# Reading a Binder Interface on a Bacterial Prolyl Isomerase

Our target was a bacterial peptidyl-prolyl cis-trans isomerase, an enzyme that speeds the flipping of peptide bonds next to proline. Here is its sequence: MVIIEMENGGVMKAELYPETAPKTVENFIKLVKEGFYDGLIFHRVIPGFMIQGGCPEGTGMGGPGYSIFGEFEQNGFPNPVKHTRGVLSMARAMDPDSAGSQFFIMHEAAPHLDGSYAAFGKVVEGMEVVDQIASQPTDRNDRPKEEQKIRRITIE

The binder was a small protein of three helices, and we began from this sequence: QYSPKLEALLKEFRLRFGIDPDEMSDEELIELAKELKEESEAQSAAMKAAAEKNKGSPVKPLLLVLYMFYSDKAEAAEALIEALEAQ

Folding the sequences together gives this model.
Amino acid sequence: MVIIEMENGGVMKAELYPETAPKTVENFIKLVKEGFYDGLIFHRVIPGFMIQGGCPEGTGMGGPGYSIFGEFEQNGFPNPVKHTRGVLSMARAMDPDSAGSQFFIMHEAAPHLDGSYAAFGKVVEGMEVVDQIASQPTDRNDRPKEEQKIRRITIE
Amino acid sequence: QYSPKLEALLKEFRLRFGIDPDEMSDEELIELAKELKEESEAQSAAMKAAAEKNKGSPVKPLLLVLYMFYSDKAEAAEALIEALEAQ
């Protein structure tokens, strides 16, 4: 279980799926324990779709200096998790093995992502915080006009 | 000769575009990155426009993924241009 605390006081709890996406969860927990996500933002927000964050540069370009294996069906790795509301999944470039630190949280279900992305957890409490972030005014690049900053992520 | 920051930006550029710039001068690389940035921005705008035309369709989230891929490519190219011009 991870606790995502927003700088404005919002709190989300997410369950992780280490048996489904073991390397993805291992990497996420490692980055959490290092404080990697502390002070990072949700830099891309698309209501009705997802919120995306975890970029150290705050731009969508960047990660932890390495990438991990893509734990999803289209990359030859069984992952039966469906991209339903609240699911956590890894952002990536076109290369299936390009995920690093960036992740997204589903605002609404998007079934065509199933088997194409490494879903690795789900929000179990605080979905209203996801909804609040998703509703923020954005510029034309879907960047929130007021920063949606993570104070810290901790392990329960 | 590149700083660690510039090496990281080059790594992102290679990842996003699938291009090996190792035999290019800085000026050649800046020119290529400018072309790729412009191309990526056009592709991003086209995917966003297509997603807007497909409101309520199951294809819209796929178009949004493509929009995001091209937006990220444009940003990688821009960051590399800025770093090369600043050195």
């Amino acid at each position: 279980m991870v606790i995502i605390e927003m700088e404005n006081g919002g709190v989300m709890k997410a369950e992780l799926y280490p048996e489904t996406a073991p390397k993805t969860v291992e990497n996420f927990i490692k980055l959490v324990k290092e404080g990697f996500y502390d002070g990072l933002i949700f830099h891309r927000v698309i209501p009705g779709f997802m919120i995306q964050g975890g970029c150290p540069e705050g731009t969508g370009m960047g990660g932890p200096g390495y990438s991990i294996f893509g734990e999803f069906e289209q990359n030859g790795f069984p992952n039966p998790v469906k991209h339903t509301r609240g699911v956590l999944s890894m952002a990536r470039a076109m290369d299936p093995d390009s995920a690093g630190s960036q992740f997204f949280i589903m605002h609404e279900a998007a079934p065509h992502l199933d088997g194409s992305y490494a879903a690795f957890g789900k929000v179990v409490e605080g979905m209203e915080v996801v909804d609040q972030i998703a509703s923020q005014p954005t510029d034309r690049n879907d960047r929130p006009k007021e920063e949606q900053k993570i104070r810290r992520i901790t392990i329960e | 000769q590149y700083s660690p920051k510039l090496e990281a930006l080059l790594k992102e550029f290679r990842l996003r575009f699938g291009i090996d710039p190792d035999e290019m001068s800085d000026e050649e690389l800046i020119e290529l990155a400018k072309e790729l940035k412009e191309e990526s921005e056009a592709q991003s705008a086209a995917m966003k426009a297509a997603a807007e035309k497909n409101k309520g369709s199951p294809v819209k989230p796929l178009l949004l993924v493509l929009y995001m891929f091209y937006s990220d490519k444009a940003e990688a190219a821009e960051a590399l241009i800025e770093a090369l011009e600043a050195q």

The target's site has three parts. Arg44, Ile46 and Phe49 lie on strands. Pro111, His112 and Leu113 sit on a short helix. Around them run loops that include Met61, the stretch from Arg92 to Asp95, Tyr117 and Asp142. It is a greasy surface with charges at its edges. In the starting design, the binder's helix 3 crossed the strands and helix 1 faced the loops.

Every structure here, and every gain, loss or tie, was computed; none was measured. Each new design was compared with the best one so far, which I'll call the working design.

## Helix 3 over the strands and the short helix

We started with two substitutions on helix 3, Leu62→Pro and Asp72→Ser. Leu62 packed on the target's His112 and also made a hydrogen bond to it through its own backbone. Asp72 formed a salt bridge with the target's Arg44. Carrying Leu62→Pro and Asp72→Ser, the binder was predicted to be far weaker than the working design, which stayed as it was. The model no longer placed the binder with confidence, so there were no new contacts to read. One likely factor is that serine has no charge to offer Arg44, though the pair can't be separated.

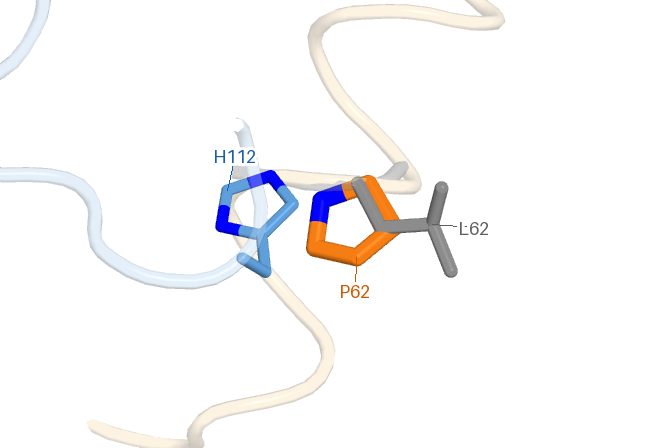
Close-up of Leu62→Pro near the target's His112, with the old side chain in gray, the new one in orange and the target in blue. The close-ups each come from a single predicted structure, whose polar contacts are dashed; only those that persist from model to model count as bonds in the text.

Next came Leu9→Phe on helix 1 and Tyr67→Pro on helix 3. Leu9 had no steady contact with the target. Tyr67 packed on the target's Ile46 and Asp142 and hydrogen-bonded to Asp142. Under these two substitutions, the predicted affinity moved sharply downward, and the working design was kept. Again the binding pose was not settled. Proline has neither the aromatic ring nor the hydroxyl of tyrosine, which may be part of the reason, but Leu9→Phe came along with it.

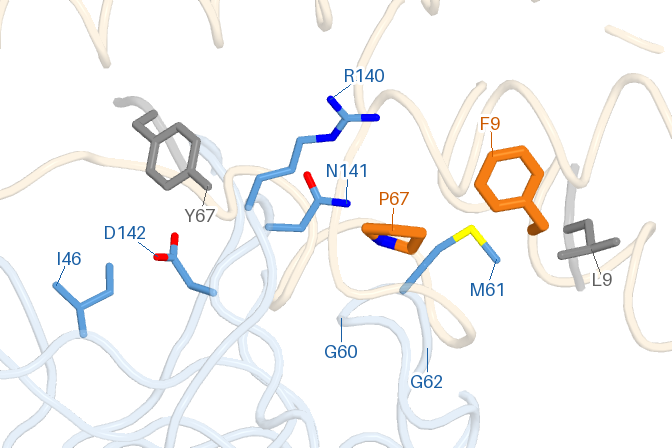
Close-up of Tyr67→Pro and Leu9→Phe, laid onto the earlier design's pose, near the target's Ile46, Met61 and Asp142.

The following design paired Leu62→Phe with Phe69→Ile. You have met Leu62 and its hold on His112. Phe69, further along helix 3, packed on the target's Ala93 and Met94. The computed verdict: Leu62→Phe with Phe69→Ile in the binder — weakens binding to the target, and by a lot. The working design stood. No trustworthy arrangement of the two proteins came out. Isoleucine is still greasy but lacks the aromatic ring, and that might matter beside Met94; the larger side chain at 62 could equally be involved.

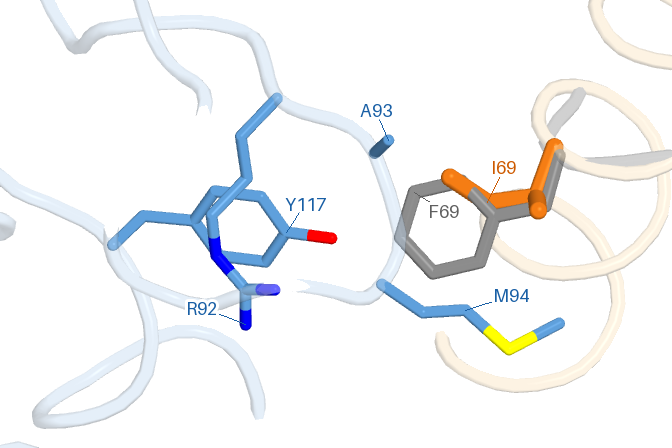
Close-up of Phe69→Ile, laid onto the earlier design's pose, near the target's Ala93, Met94 and Tyr117.

Phe69 was changed again, this time to glutamine, together with Lys11→Leu on helix 1. Lys11 only grazed the target's Gly65. If Lys11→Leu and Phe69→Gln were tested, the prediction is that they would come out far behind the working design, which carried on unchanged. The model could not say where this binder would sit. Glutamine puts a polar group where an aromatic one had met Ala93 and Met94, a plausible cost, though not one this pair isolates.

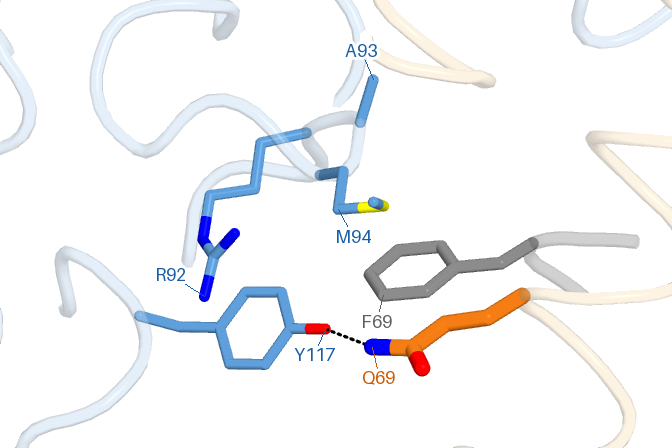
Close-up of Phe69→Gln near the target's Arg92, Ala93, Met94 and Tyr117.

Then we had Leu62→Val with Met68→Glu. Met68 lay across the target's Arg44, Ile46, Phe49 and Met50, while Leu62 still held His112. Carrying both substitutions, the binder was predicted to be much weaker than the working design, so neither was kept. Its placement was uncertain too. Glutamate would bring a negative charge to the greasy side chains of Ile46, Phe49 and Met50, which probably hurt, with the smaller valine as a second possible cause.

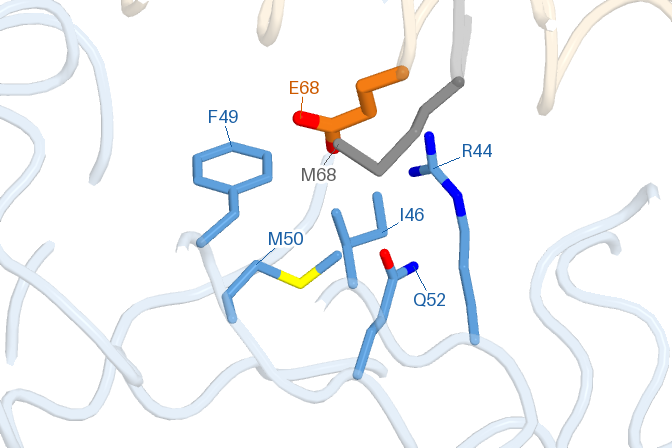
Close-up of Met68→Glu near the target's Arg44, Ile46, Phe49 and Met50.

## Helix 1 and the outer turns of helix 3

Now a single substitution, Leu10→Met on helix 1. Leu10 made no steady contact with the target. Under Leu10→Met, the predicted affinity moved upward, and this became the working design. Met10 did not touch the target either, and elsewhere the binder's Ala76 gave up its packing on Met61. The contacts don't explain the gain.

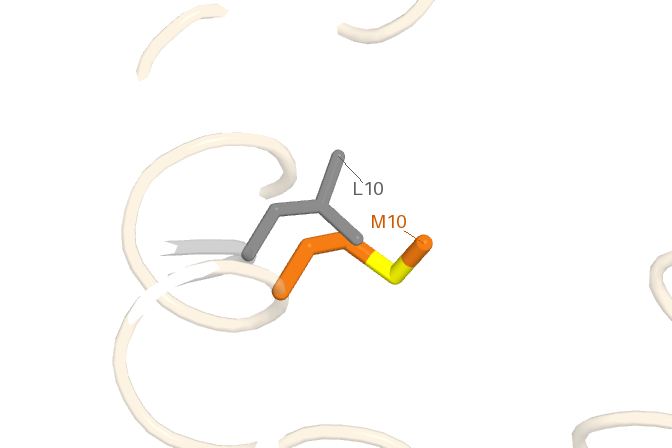
Close-up of Leu10→Met, with no target residue close enough to be drawn.

Three substitutions came next: Lys5→Arg on helix 1, and Ala74→Val and Glu75→Leu on helix 3. Lys5 and Ala74 had no steady contact with the target, while Glu75 packed on the target's Thr59 and Met61. As a computed estimate, Lys5→Arg, Ala74→Val and Glu75→Leu in the binder — strengthens binding to the target. All three were carried forward.

None of the new side chains held the target steadily; instead, the whole pose shifted. Lys11 gained a salt bridge with the target's Asp95, and Glu12 now packed on Ala93 and hydrogen-bonded to the backbone of Met94. In exchange, Leu15 left Ala93, and Lys48 and Pro58 lost hydrogen bonds to Arg140 and His112. The opposite charges of Lys11 and Asp95 may have helped, but no one substitution can take the credit.

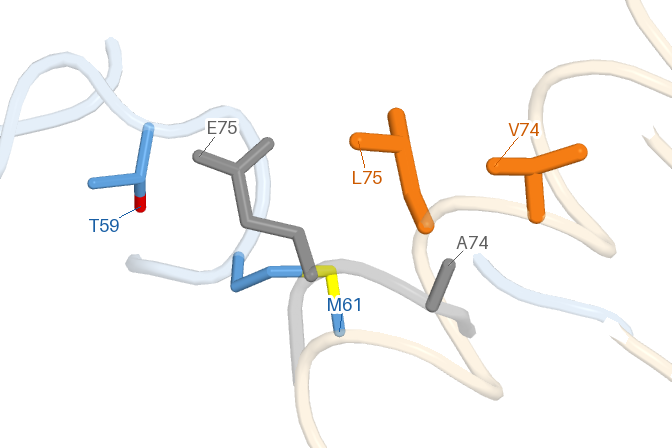
Close-up of Glu75→Leu and Ala74→Val near the target's Thr59 and Met61.

From there, Arg16→Thr on helix 1 was combined with Leu32→Lys on helix 2. Arg16 packed on the target's Met94; Leu32 had no steady contact. If this pair were tested, it would be expected to come out ahead of the working design, and it took over that role. Thr16 only skimmed Met94. Nearby, Glu12 added a hydrogen bond to the backbone of Asp95, and Leu15 packed on Asp95. On helix 3, Val65 reached His112, while Ala79 let go of Met61. Perhaps the smaller threonine eased the fit beside Met94, although Leu32→Lys may have contributed.

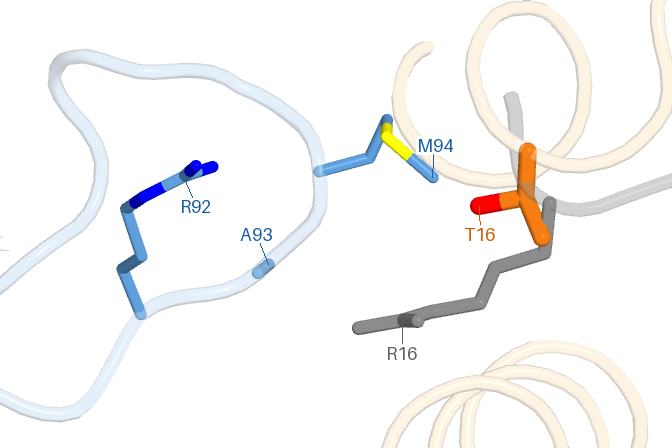
Close-up of Arg16→Thr near the target's Arg92, Ala93 and Met94.

## Met68, and the neighbors at 16 and 60

Met68→Ile was made alone. In the working design, Met68 packed on the target's Phe49 and Tyr117, and its backbone hydrogen-bonded to Arg44. Carrying Met68→Ile, the binder was predicted to be far weaker than the working design, and methionine stayed. Ile68 still packed on Arg44, Ile46 and Phe49, but the Tyr117 contact and the backbone hydrogen bond were gone. Val65 also lost His112. Isoleucine is shorter than methionine, which may explain the lost reach.

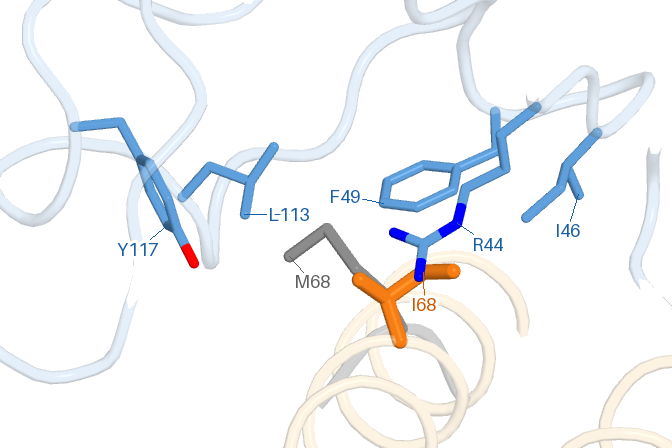
Close-up of Met68→Ile near the target's Arg44, Ile46, Phe49 and Tyr117.

The next design carried Thr16→Gln and Lys60→Tyr, the latter on helix 3. Thr16 made its slight contact with Met94, and Lys60 had no steady one. Under this pair, the predicted affinity moved steeply downward, and the working design was retained. Gln16 just brushed Ala93, and Tyr60 found nothing steady. The pose shifted: Lys11 lost Asp95, and Glu12 swapped Ala93 and the Met94 backbone for Met61. Glutamine is bulkier than threonine, so crowding is a possible cause.

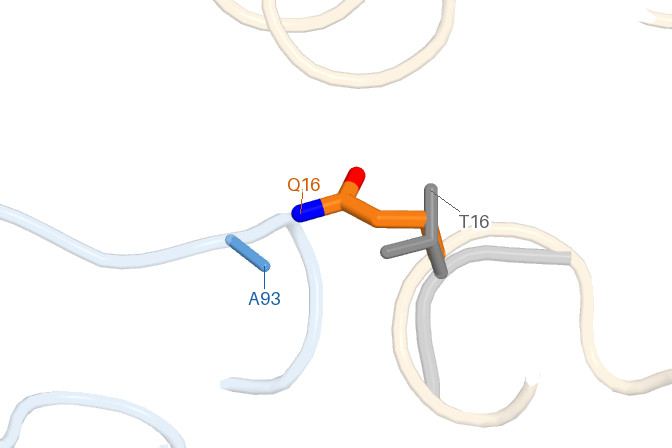
Close-up of Thr16→Gln near the target's Ala93, with the old binder laid onto the new pose.

Lys60→Tyr was then made by itself, starting again from a lysine with no steady contact. The prediction: Lys60→Tyr in the binder — leaves binding to the target about as it was. The working design did not change. Tyr60 came lightly against the target's Pro47, and Val65 lost His112. Since tyrosine alone cost little, the earlier large loss points to Gln16, by itself or in combination with Tyr60.

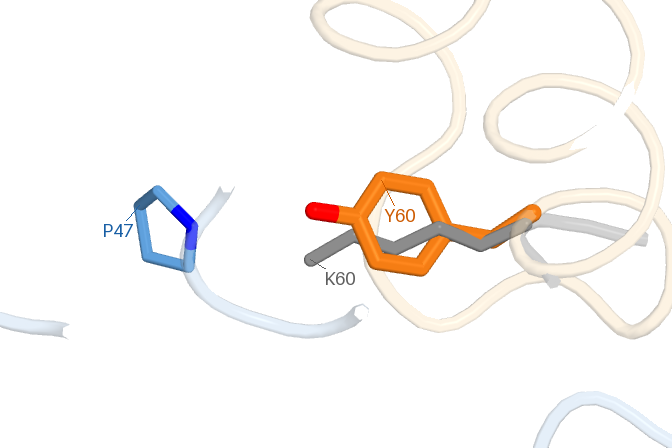
Close-up of Lys60→Tyr near the target's Pro47.

## Charges around Arg44, Asp95 and Asp142

This design joined Glu12→His, Leu62→Ile and Asp72→Gly. Glu12 packed on the target's Ala93 and Met94 and hydrogen-bonded to the backbones of Met94 and Asp95. Leu62 packed on His112, and Asp72 held Arg44 by a salt bridge. If tested, the trio would be expected to come out far behind the working design, which remained in place.

His12 packed on Met61 instead, Ile62 kept His112, and Gly72 hardly met Arg44. Ser71 picked up a hydrogen bond to Arg44, but the salt bridges from Lys11 to Asp95 and from Lys48 to Asp142 disappeared. Glycine has no charged side chain to pair with Arg44, which probably contributed.

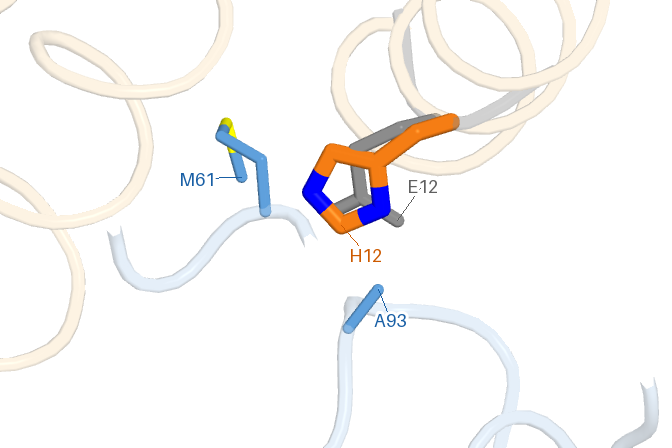
Close-up of Glu12→His near the target's Met61 and Ala93, with the old binder laid onto the new pose.

Leu15→Arg followed, on helix 1. Leu15 packed on the target's Met94 and Asp95. Carrying Leu15→Arg, the binder was predicted to be about the same as the working design, so leucine stayed. Arg15 kept both contacts and added a salt bridge with Asp95, but Lys11 lost its own. One positive charge seems to have stood in for another.

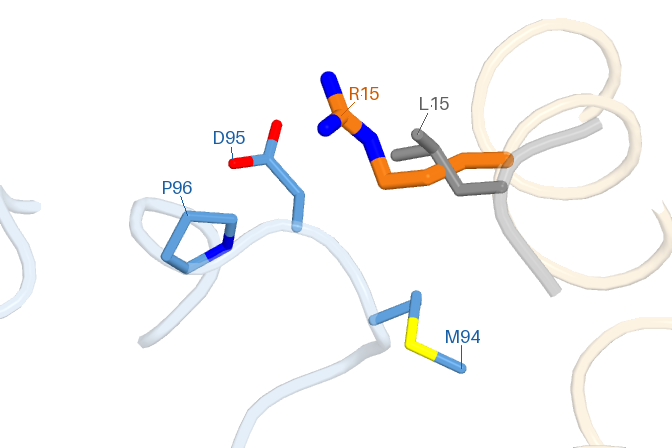
Close-up of Leu15→Arg near the target's Met94, Asp95 and Pro96.

We then looked at Glu12→Asp with Lys48→Phe on helix 2. Glu12 had its contacts along Ala93, Met94 and Asp95, and Lys48 had its salt bridge with Asp142. Under these two substitutions, the predicted affinity hardly moved, and the working design was left alone. Asp12 made only faint contact with Ala93 and Met94, and Phe48 had no steady partner. On contacts alone you would expect a loss, so they don't explain the tie.

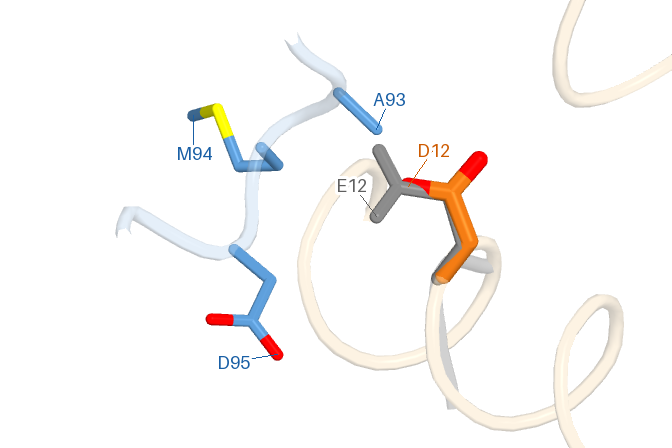
Close-up of Glu12→Asp near the target's Ala93, Met94 and Asp95.

Lys11→Arg, Asp72→Glu and Glu82→Trp came as a set. Lys11 bridged to Asp95, Asp72 bridged to Arg44, and Glu82, late on helix 3, had a marginal contact with Met61. By computed estimate, Lys11→Arg, Asp72→Glu and Glu82→Trp in the binder — weakens binding to the target. None was adopted. Glu72 kept the salt bridge, but Arg11 barely reached Asp95, and Trp82 had no steady contact. Glu12 lost Met94 and now sat close to Asp95, where two negative charges would repel, a likely part of the cost.

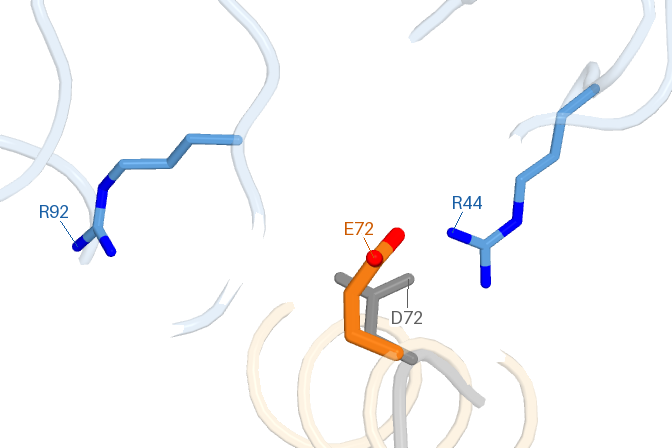
Close-up of Asp72→Glu near the target's Arg44 and Arg92.

## Leu64 and Val65 against Phe49 and His112

Our last design combined Leu64→Ile, Val65→Ile and Ser71→Thr, all on helix 3. Leu64 packed on the target's Phe49. Val65 packed on Phe49, His112 and Leu113, and Ser71 lay at the margin of Arg44. If tested, this set would be expected to finish far behind the working design, which was kept. The model lost confidence in the pose. Isoleucine is larger than valine, so crowding at 65 is one possibility, but three changes came together.

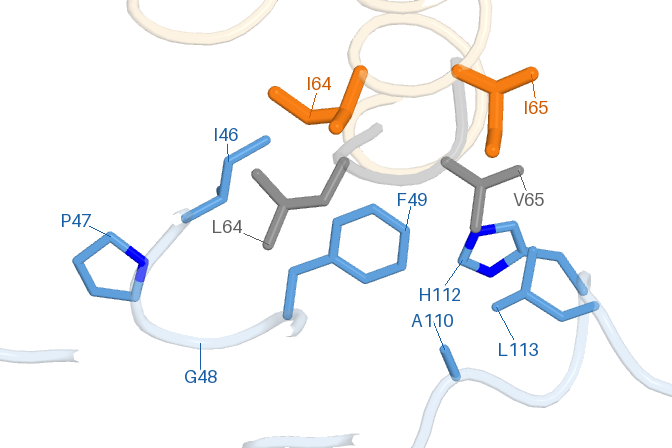
Close-up of Val65→Ile and Leu64→Ile near the target's Phe49, His112 and Leu113.

That left the design with Leu10→Met, Lys5→Arg, Ala74→Val, Glu75→Leu, Arg16→Thr and Leu32→Lys as the overall best, predicted to bind far more strongly than the start: QYSPRLEALMKEFRLTFGIDPDEMSDEELIEKAKELKEESEAQSAAMKAAAEKNKGSPVKPLLLVLYMFYSDKVLAAEALIEALEAQ

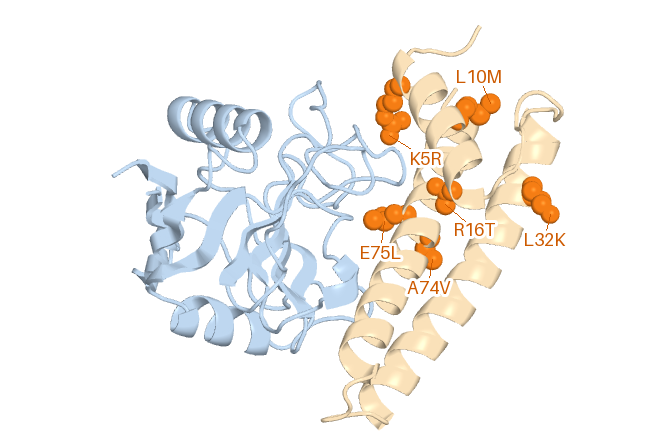
The whole final complex, with the target in pale blue, the binder in pale orange and the side chains that differ from the start as orange spheres.

## What this target wants from a binder

The predictions favor a mostly greasy helix 3 over the target's strands and short helix. The clearest lesson is at 68: keep methionine against Phe49 and Tyr117, because isoleucine alone brought a large predicted loss. They also favor leucine at 62 and 64, valine at 65, tyrosine at 67 and an aromatic phenylalanine at 69. Those positions were only changed alongside others, so hold those lessons more loosely.

At 72, an acid suits Arg44. Designs without one fared much worse, though never through that change alone, and glutamate kept the salt bridge in a design that still lost ground.

On helix 1, a small threonine at 16 looks better than glutamine. A positive charge near Asp95 seems useful from either 11 or 15. The contacts of Glu12 and Lys48 look helpful on paper, yet a design that lost most of them was predicted to tie.

So avoid proline, added polarity or needless bulk in the greasy stretch of helix 3, and avoid crowding Met94. And remember Leu10→Met: a residue that never touches the target can still shift the prediction.